The target is a helix-turn-helix protein from Symmachiella.

Target sequence: MAYVEAGDIQEILDSLKIRAAELARRTHVSRSYLSHLLSGRKSNPSKLWALQVLQLCREEHLEGIAERIQQRVEPAKSEN

Starting antibody Fv: VH: EVQLVESGGGLVQPGGSLRLSCAASGFTDTFVLMHWVRQAPGKGLEWVAATDPEIGFTTYADSVKGRFTISADTSKNTAYLQMNSLRAEDTAVYYCARGNPKPYLAMAYWGQGTLVTVSS VL: DIQMTQSPSSLSASVGDRVTITCRASQSYGYSLAWYQQKPGKAPKLLIYSADKLASGVPSRFSGSRSGTDFTLTISSLQPEDFATYYCQQYFNTFTFGQGTKVEIK

Predicted complex (target, then binder):
């Protein structure tokens, strides 16, 4: 299971009411990188990018998404 | 006033061990990434390891994986680098460094460095 | 890992000159790039993060930009205190520094 799934990305976009280009900029990746993750063309996002997404989710108080991502990044520490 | 202070450097023989400490003070942020970065004499910067103790994240450079362990004690605001099986090529000034909320991954704050010399 | 090729390795310039330093990434990844300044005997100092965002307390003569895999640090008017070595660093999939650029003031 990838650190961040396409469904997680879509849920973030919907919750924040932002476009994919804005999320890519806020998480410091190219628009094409994020587009490929959304389309399923890429299925293995980097762990460091997942940490930046996790940080964004906590700053924006998207706690459900944040907890799912944290559990995938470091399952032994997330403590459910 | 924010501050990072490294300690624990010194002279050690090949195959030996050292533990470095990085004491942080004056920081109020949560979810911080702490780094160790080294610089061999006359050389450039080389990242060594990072941790975010709030989420239990750790990651290592390939050159130290299996030999070095990064950890932290959040109650003491201190990060550590346990260095085992030291080699001559580990000789360097070791800096600790820290992100903040912006930037989280880049190294916004640096300590003064502590010298590790691995020599017979 | 993404490799960072930094150029030039050294340069000499006069006070007031416009100085440009570049890093090229081995593959395209986005904006996860920082620039650091290091003076002899001192720890590095963060100048730029996210390719083009100025770090707190850094003079506005420093700026960064990205074009594809090419990242540029610009000093618009070189000052005597800007004598240093400059490093780029990718932080997309690991934390890789460029080899450094030594800037000497004439």
């Amino acid at each position: 299971m990838a650190y961040v799934e396409a469904g997680d990305i879509q849920e973030i976009l919907d919750s924040l009411k932002i476009r994919a280009a804005e999320l890519a900029r806020r998480t410091h990746v190219s628009r094409s990188y994020l587009s490929h993750l959304l389309s399923g063309r890429k299925s293995n996002p980097s762990k460091l990018w997942a940490l930046q997404v996790l940080q964004l989710c906590r700053e924006e108080h998207l706690e459900g998404i944040a907890e799912r991502i944290q559990q995938r990044v470091e399952p032994a520490k997330s403590e459910n | 006033e924010v501050q990072l202070v490294e300690s624990g450097g010194g002279l050690v023989q090949p195959g030996g061990s050292l533990r470095l400490s990085c004491a942080a003070s004056g920081f109020t942020d949560t979810f911080v990434l702490m780094h160790w970065v080294r610089q061999a004499p006359g050389k450039g910067l080389e990242w060594v390891a990072a941790t975010d103790p709030e989420i239990g994240f750790t990651t290592y450079a390939d050159s130290v994986k299996g030999r070095f362990t990064i950890s932290a004690d959040t109650s003491k605001n201190t990060a550590y680098l346990q260095m085992n099986s030291l080699r001559a090529e580990d000789t360097a000034v070791y800096y600790c460094a820290r992100g903040n909320p912006k930037p989280y991954l880049a190294m916004a704050y640096w300590g003064q460095g502590t010298l590790v010399t691995v020599s017979s | 890992d993404i490799q960072m090729t930094q150029s030039p390795s050294s340069l000499s310039a006069s006070v007031g000159d416009r100085v440009t330093i570049t890093c090229r990434a081995s593959q395209s990844y986005g904006y996860s790039l920082a620039w650091y300044q290091q003076k002899p005997g001192k720890a590095p100092k963060l100048l730029i993060y996210s390719a083009d965002k100025l770090a707190s307390g850094v003079p506005s003569r420093f700026s960064g930009s990205r074009s594809g895999t090419d990242f540029t640090l610009t000093i618009s008017s070189l000052q005597p205190e800007d004598f240093a070595t400059y490093y780029c660093q990718q932080y997309f999939n690991t934390f890789t520094f460029g080899q450094g650029t030594k800037v000497e003031i004439k």

All structures and binding effects here are predictions from computer-modelled interfaces, not measurements.

## Mutant 1

Problem: H:F57 rests against target K47, L51 and E74, and L:F95 against target L48. (H: and L: mark the antibody's heavy and light chains, each numbered sequentially; unprefixed residues are the target's.) What do H:F57I and L:F95D do together?

Solution: Predicted binding is much weaker, and no reliable pose emerges. Losing both rings and placing a charge beside L48 probably spoils hydrophobic packing.

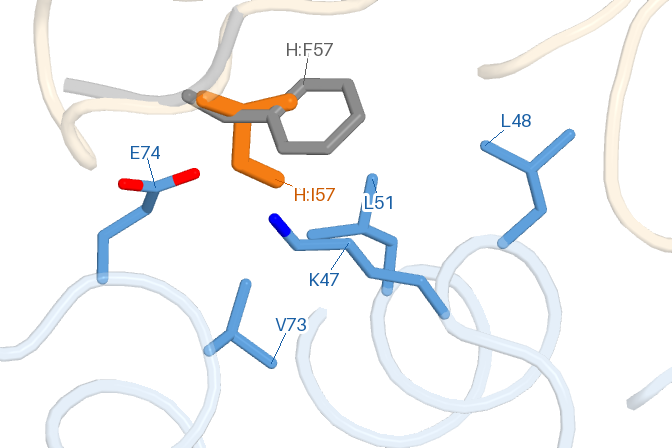
H:F57I overlaid on the earlier pose near K47, L51 and E74, with the old side chain gray, the new one orange and target residues blue. Dashes in these pictures mark polar contacts in a single prediction; a bond that most other predictions lack is treated as absent in the text.

## Mutant 2

Problem: H:I55 touches L54 and Q70. L:Y29 and L:Y31 form backbone hydrogen bonds with S30 and H28 respectively, and L:Y31 also leans on H28. How do H:I55V, L:Y29R and L:Y31V fare?

Solution: The set is predicted to be very harmful, leaving the pose uncertain. Backbone bonds can survive substitution, but these side chains may reshape the loop that presents them.

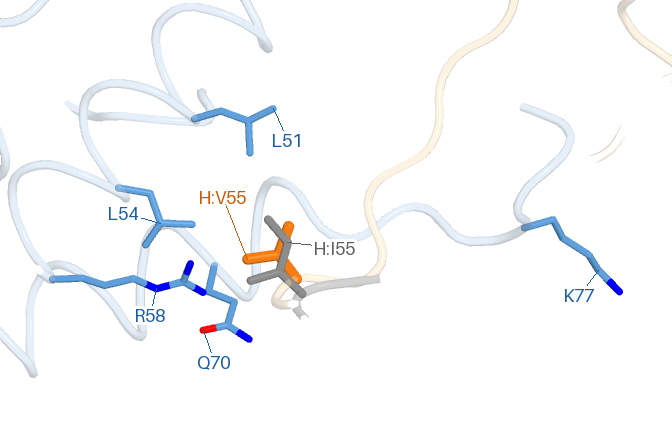
H:I55V beside target L54 and Q70.

## Mutant 3

Problem: H:F57 covers K47, L51 and E74, L:F95 meets L48, and L:S32 hydrogen-bonds to the H28 backbone. What follows from H:F57H, L:S32L and L:F95Y?

Solution: Predicted binding is far weaker, with no dependable placement. Leucine lacks serine's hydroxyl and both rings become more polar; any of these changes could be responsible.

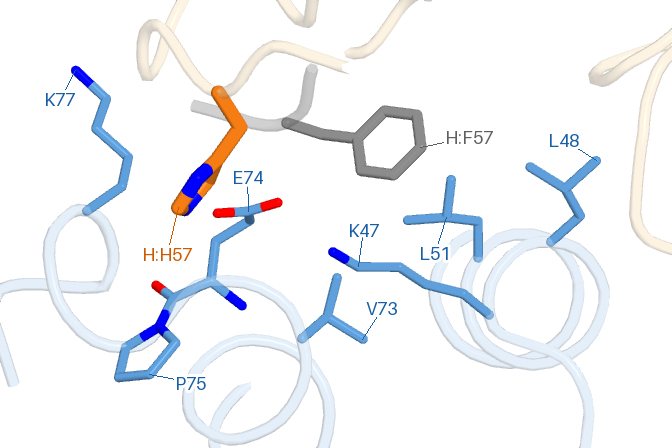
H:F57H superimposed on the earlier pose, near target K47, L51 and E74.

## Mutant 4

Problem: H:Y104 lies against L51 and Q55, H:I55 against L54 and Q70, and L:S32 bonds to H28. Do H:I55L, H:Y104D and L:S32T suit these sites?

Solution: Together they are predicted to be very harmful, and the model cannot settle on a complex. A carboxylate near L51 is a plausible cause, though the conservative mutations may contribute.

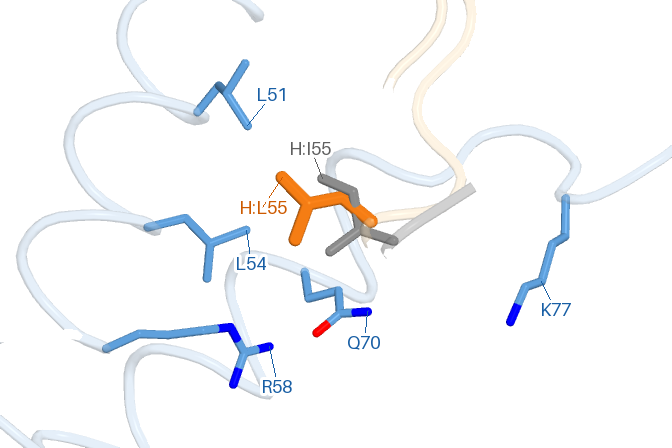
H:I55L beside target L54 and Q70.

## Mutant 5

Problem: H:I55V and H:F57D alter neighbours that contact K47, L51, L54, Q70 and E74, while L:Y29N alters the backbone partner of S30. What happens?

Solution: Predicted binding is much weaker, without a trustworthy pose. Aspartate seems a poor cover for L51. Every mutant replacing H:F57 suffers, suggesting that its ring matters, although none changes it alone.

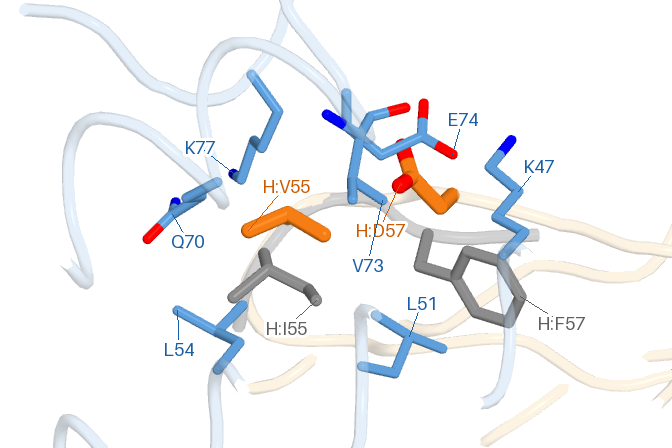
H:F57D and H:I55V laid over the earlier pose, near target K47, L51, L54 and Q70.

## Mutant 6

Problem: L:Y29 and L:S32 hold the target backbone at S30 and H28. What is the effect of L:Y29R with L:S32R?

Solution: The pair is predicted to be very harmful, and its contacts cannot be assigned. Arginine may be too bulky for the serine's place against the target loop. The starting design remains the incumbent.

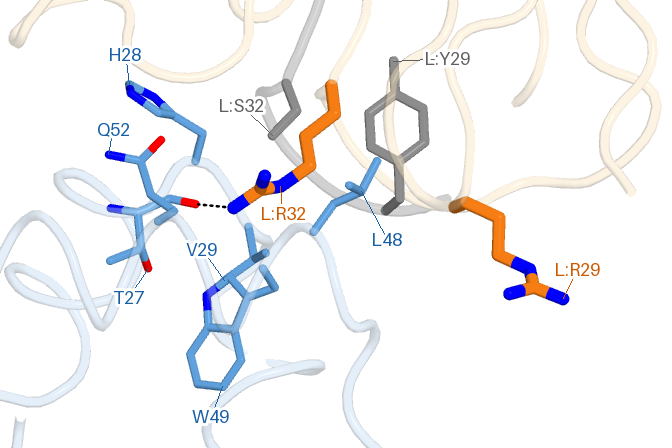
L:S32R and L:Y29R with target H28, V29 and W49.

## Mutant 7

Problem: H:A106, in CDR-H3, has no consistent contact with the target. Does H:A106L matter?

Solution: Predicted binding is much stronger, and this mutant becomes the incumbent. The leucine makes no steady contact either, but L:Y91 now packs against H28 and hydrogen-bonds to it. L:S50 loses its bond to H28, and H:I55 leaves L54. The benefit appears indirect, perhaps from better packing beneath the binding loops.

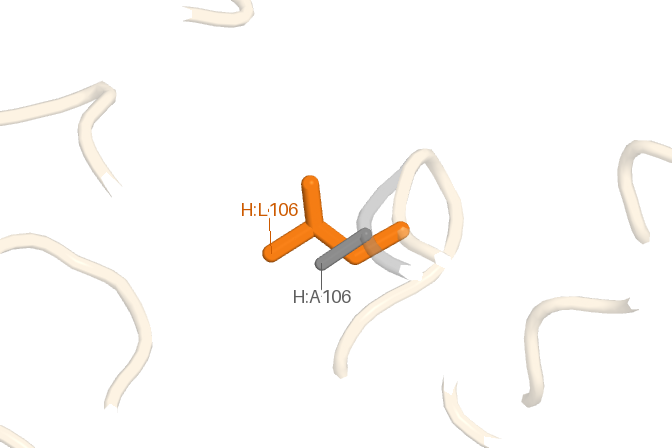
H:A106L, with no target residue near enough to draw.

## Mutant 8

Problem: H:Y104 contacts L51 and Q55, and L:Y29 bonds to the S30 backbone. L:F92 touches V29, Y33 and S46, with a backbone bond to S46. What about H:Y104F, L:Y29V and L:F92L?

Solution: The trio is predicted to be helpful and is carried forward. H:F104 retains both partners, L:V29 only grazes H28, and L:L92 keeps Y33 and the S46 bond. These sparser contacts do not explain the gain, and no single mutation can take credit.

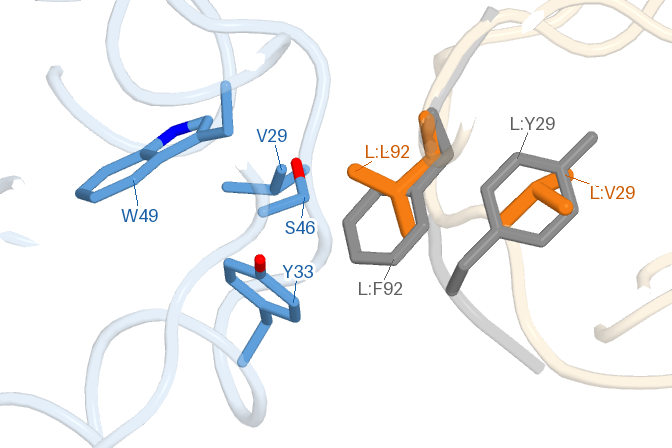
L:F92L and L:Y29V near target V29, Y33 and S46.

## Mutant 9

Problem: H:F104 sits on the helix bearing L51 and Q55. What does H:F104N do?

Solution: It is predicted to be harmless but no improvement, so the incumbent keeps phenylalanine. Asparagine retains Q55 and gives up L51, suggesting that the ring is dispensable. If H:Y104D hurts mutant 4, charge is a likelier reason than size.

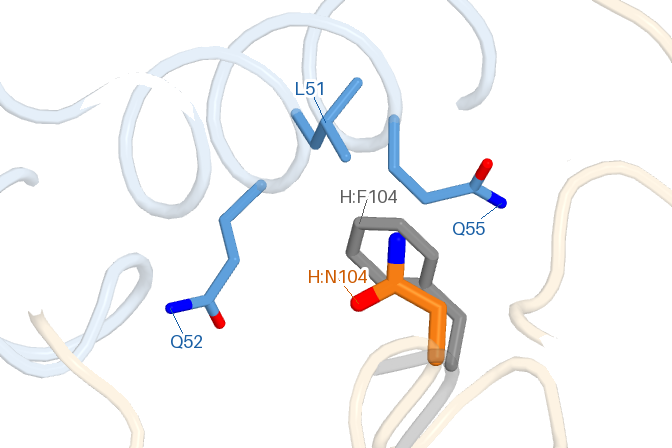
H:F104N beside target L51, Q52 and Q55.

## Mutant 10

Problem: L:S50 and L:Y91 both press against H28. In the incumbent, the serine hydrogen-bonds to R25 and the tyrosine to H28. How do L:S50A and L:Y91S compare?

Solution: Predicted binding is far weaker. L:A50 still touches H28, but L:S91 merely brushes L48, and those hydrogen bonds vanish. R25 also loses its salt bridge to L:D52 and its contact with L:Y31, while H:L105 leaves L51. The network around R25 and H28 probably depends on one or both original residues.

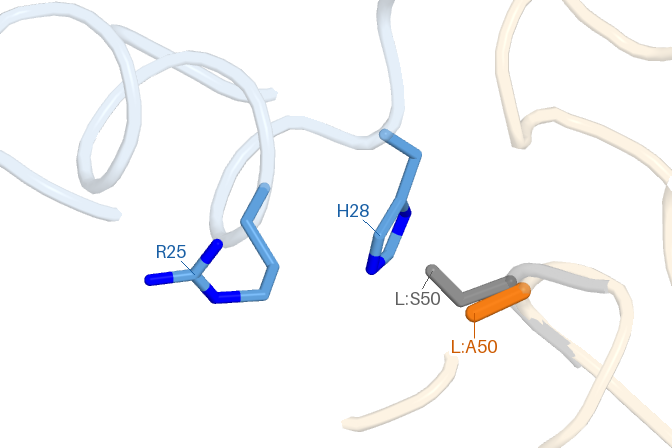
L:S50A beside target R25 and H28.

## Mutant 11

Problem: L:G30 lightly touches H28, V29 and S30. What comes of adding a side chain through L:G30N?

Solution: The mutation is predicted to be harmful. Asparagine meets V29 and Y33 and hydrogen-bonds to S30, and H:D52 gains a salt bridge with R58. However, L:Y31 trades R25 for V29 and S30, and L:S50 loses its bonds to R25. The hold on R25 may be worth more than the additions.

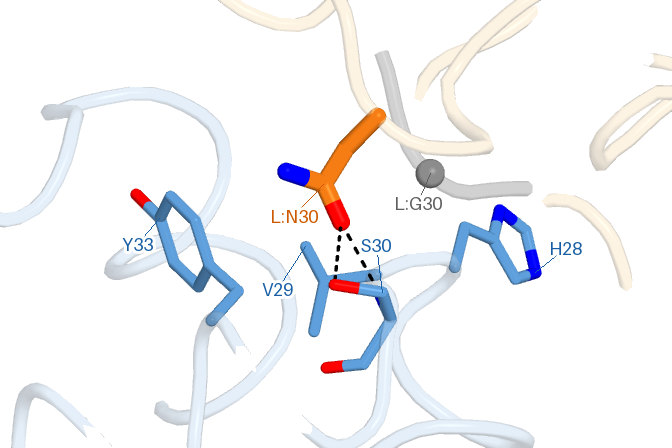
L:G30N among target H28, V29, S30 and Y33.

## Mutant 12

Problem: L:S32 and L:Y91 hydrogen-bond to H28, while L:L92 touches Y33 and bonds to S46. What results from L:S32L, L:Y91F and L:L92F?

Solution: Predicted binding is much weaker, and the docking becomes unreliable. Since L:F92 is compatible with the starting pose, suspicion falls mainly on removing the hydroxyls that engage H28.

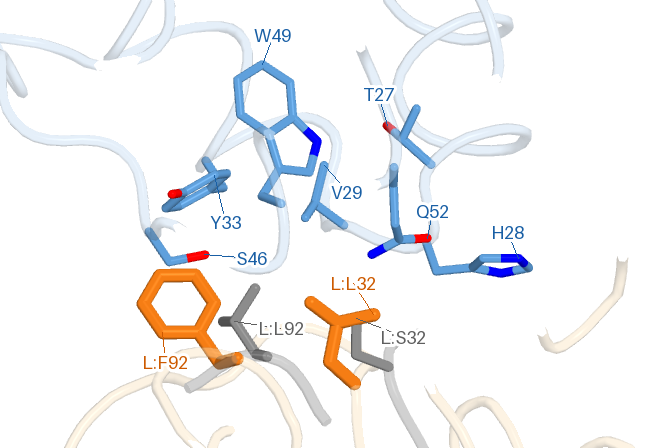
L:L92F and L:S32L near target H28, Y33 and S46.

## Mutant 13

Problem: Neither H:D52 in CDR-H2 nor H:N100 in CDR-H3 contacts the target consistently. What do H:D52L and H:N100S change?

Solution: Predicted binding is stronger, and both join the incumbent. H:L52 reaches L51, while H:S100 has no lasting partner. H:E54 gains a salt bridge with R58, and the H:P101 backbone bonds to Q55. Extra hydrophobic cover for L51 plausibly helps, though the serine may also contribute through loop shape.

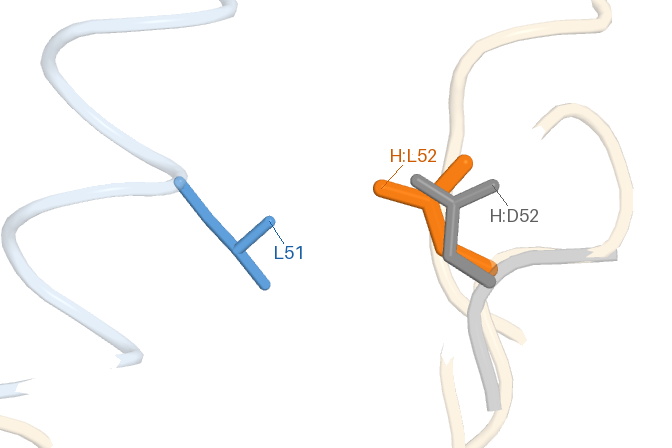
H:D52L beside target L51.

## Mutant 14

Problem: H:F31 now lies across L54, Q55 and R58, whereas L:G30 skims H28, V29 and S30. How does H:F31V with L:G30W perform?

Solution: This combination is predicted to be very harmful. Tryptophan spreads over target V29, S30, S32 and Y33, but H:V31 holds nothing steadily. The H:E54 salt bridge breaks, and H:L52 and H:L105 both lose L51. Added light-chain packing apparently cannot repay the loosened heavy-chain grip.

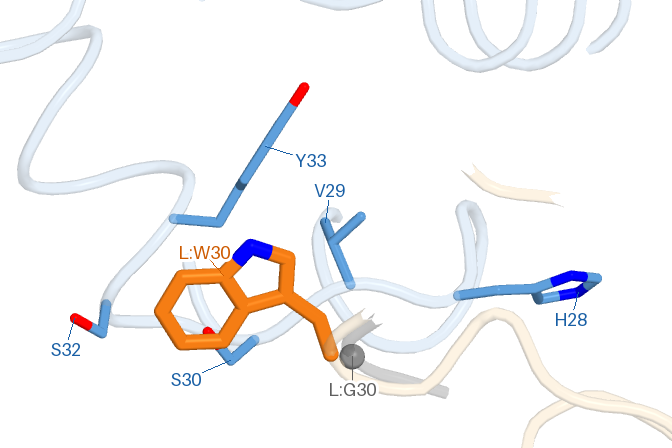
L:G30W against target V29, S30, S32 and Y33.

## Mutant 15

Problem: L:Y31 rests on R25 and H28 and shares a backbone hydrogen bond with H28. Does L:Y31F make a difference?

Solution: Predicted binding is essentially unchanged, and the incumbent stays. Phenylalanine preserves the same contacts, so this hydroxyl appears unnecessary.

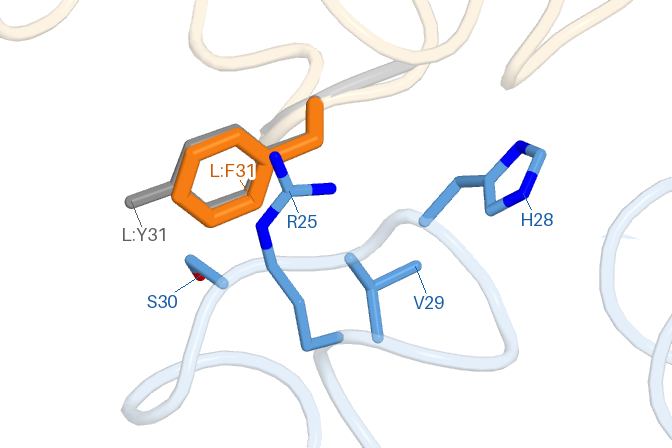
L:Y31F beside target R25 and H28.

## What the predictions favor

The best design is mutant 13, with much stronger predicted binding than the start. It carries H:D52L, H:N100S, H:Y104F, H:A106L, L:Y29V and L:F92L.

Final sequence: VH: EVQLVESGGGLVQPGGSLRLSCAASGFTDTFVLMHWVRQAPGKGLEWVAATLPEIGFTTYADSVKGRFTISADTSKNTAYLQMNSLRAEDTAVYYCARGSPKPFLLMAYWGQGTLVTVSS VL: DIQMTQSPSSLSASVGDRVTITCRASQSVGYSLAWYQQKPGKAPKLLIYSADKLASGVPSRFSGSRSGTDFTLTISSLQPEDFATYYCQQYLNTFTFGQGTKVEIK

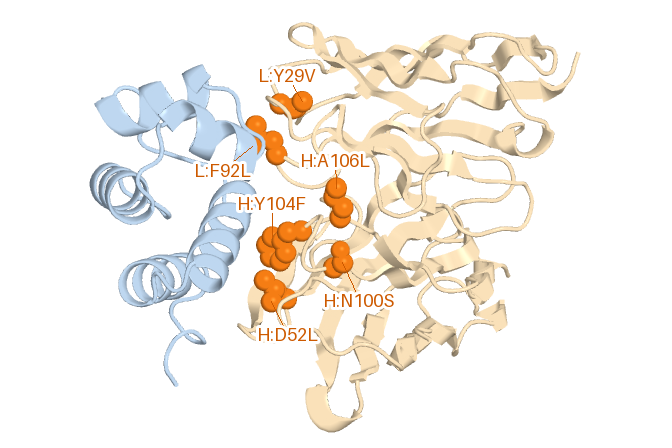
The final complex, with the target pale blue, the antibody pale orange and side chains that differ from the start as orange spheres.

Around target R25 and H28, the predictions favor a precise polar fit: small hydroxyl side chains at L:S32 and L:S50, a hydrogen-bonding ring at L:Y91, and an acid at L:D52. Tyrosine and phenylalanine serve equally at L:31, and L:L92 suits nearby Y33.

Along the helix from K47 to R58, they favor hydrophobic cover from H:F31, H:L52, H:F57, H:L105 and L:F95, with H:E54 pairing with R58. H:104 accepts either a ring or a neutral amide. Leucine at H:106 gives the clearest single gain despite making no steady target contact.

The predictions argue against enlarging L:G30. On the less direct evidence of combined mutations, they also discourage replacing L:S32, removing the hydroxyls at L:S50 and L:Y91, giving up the phenylalanines at H:31 and H:57, and introducing aspartate against L48 or L51.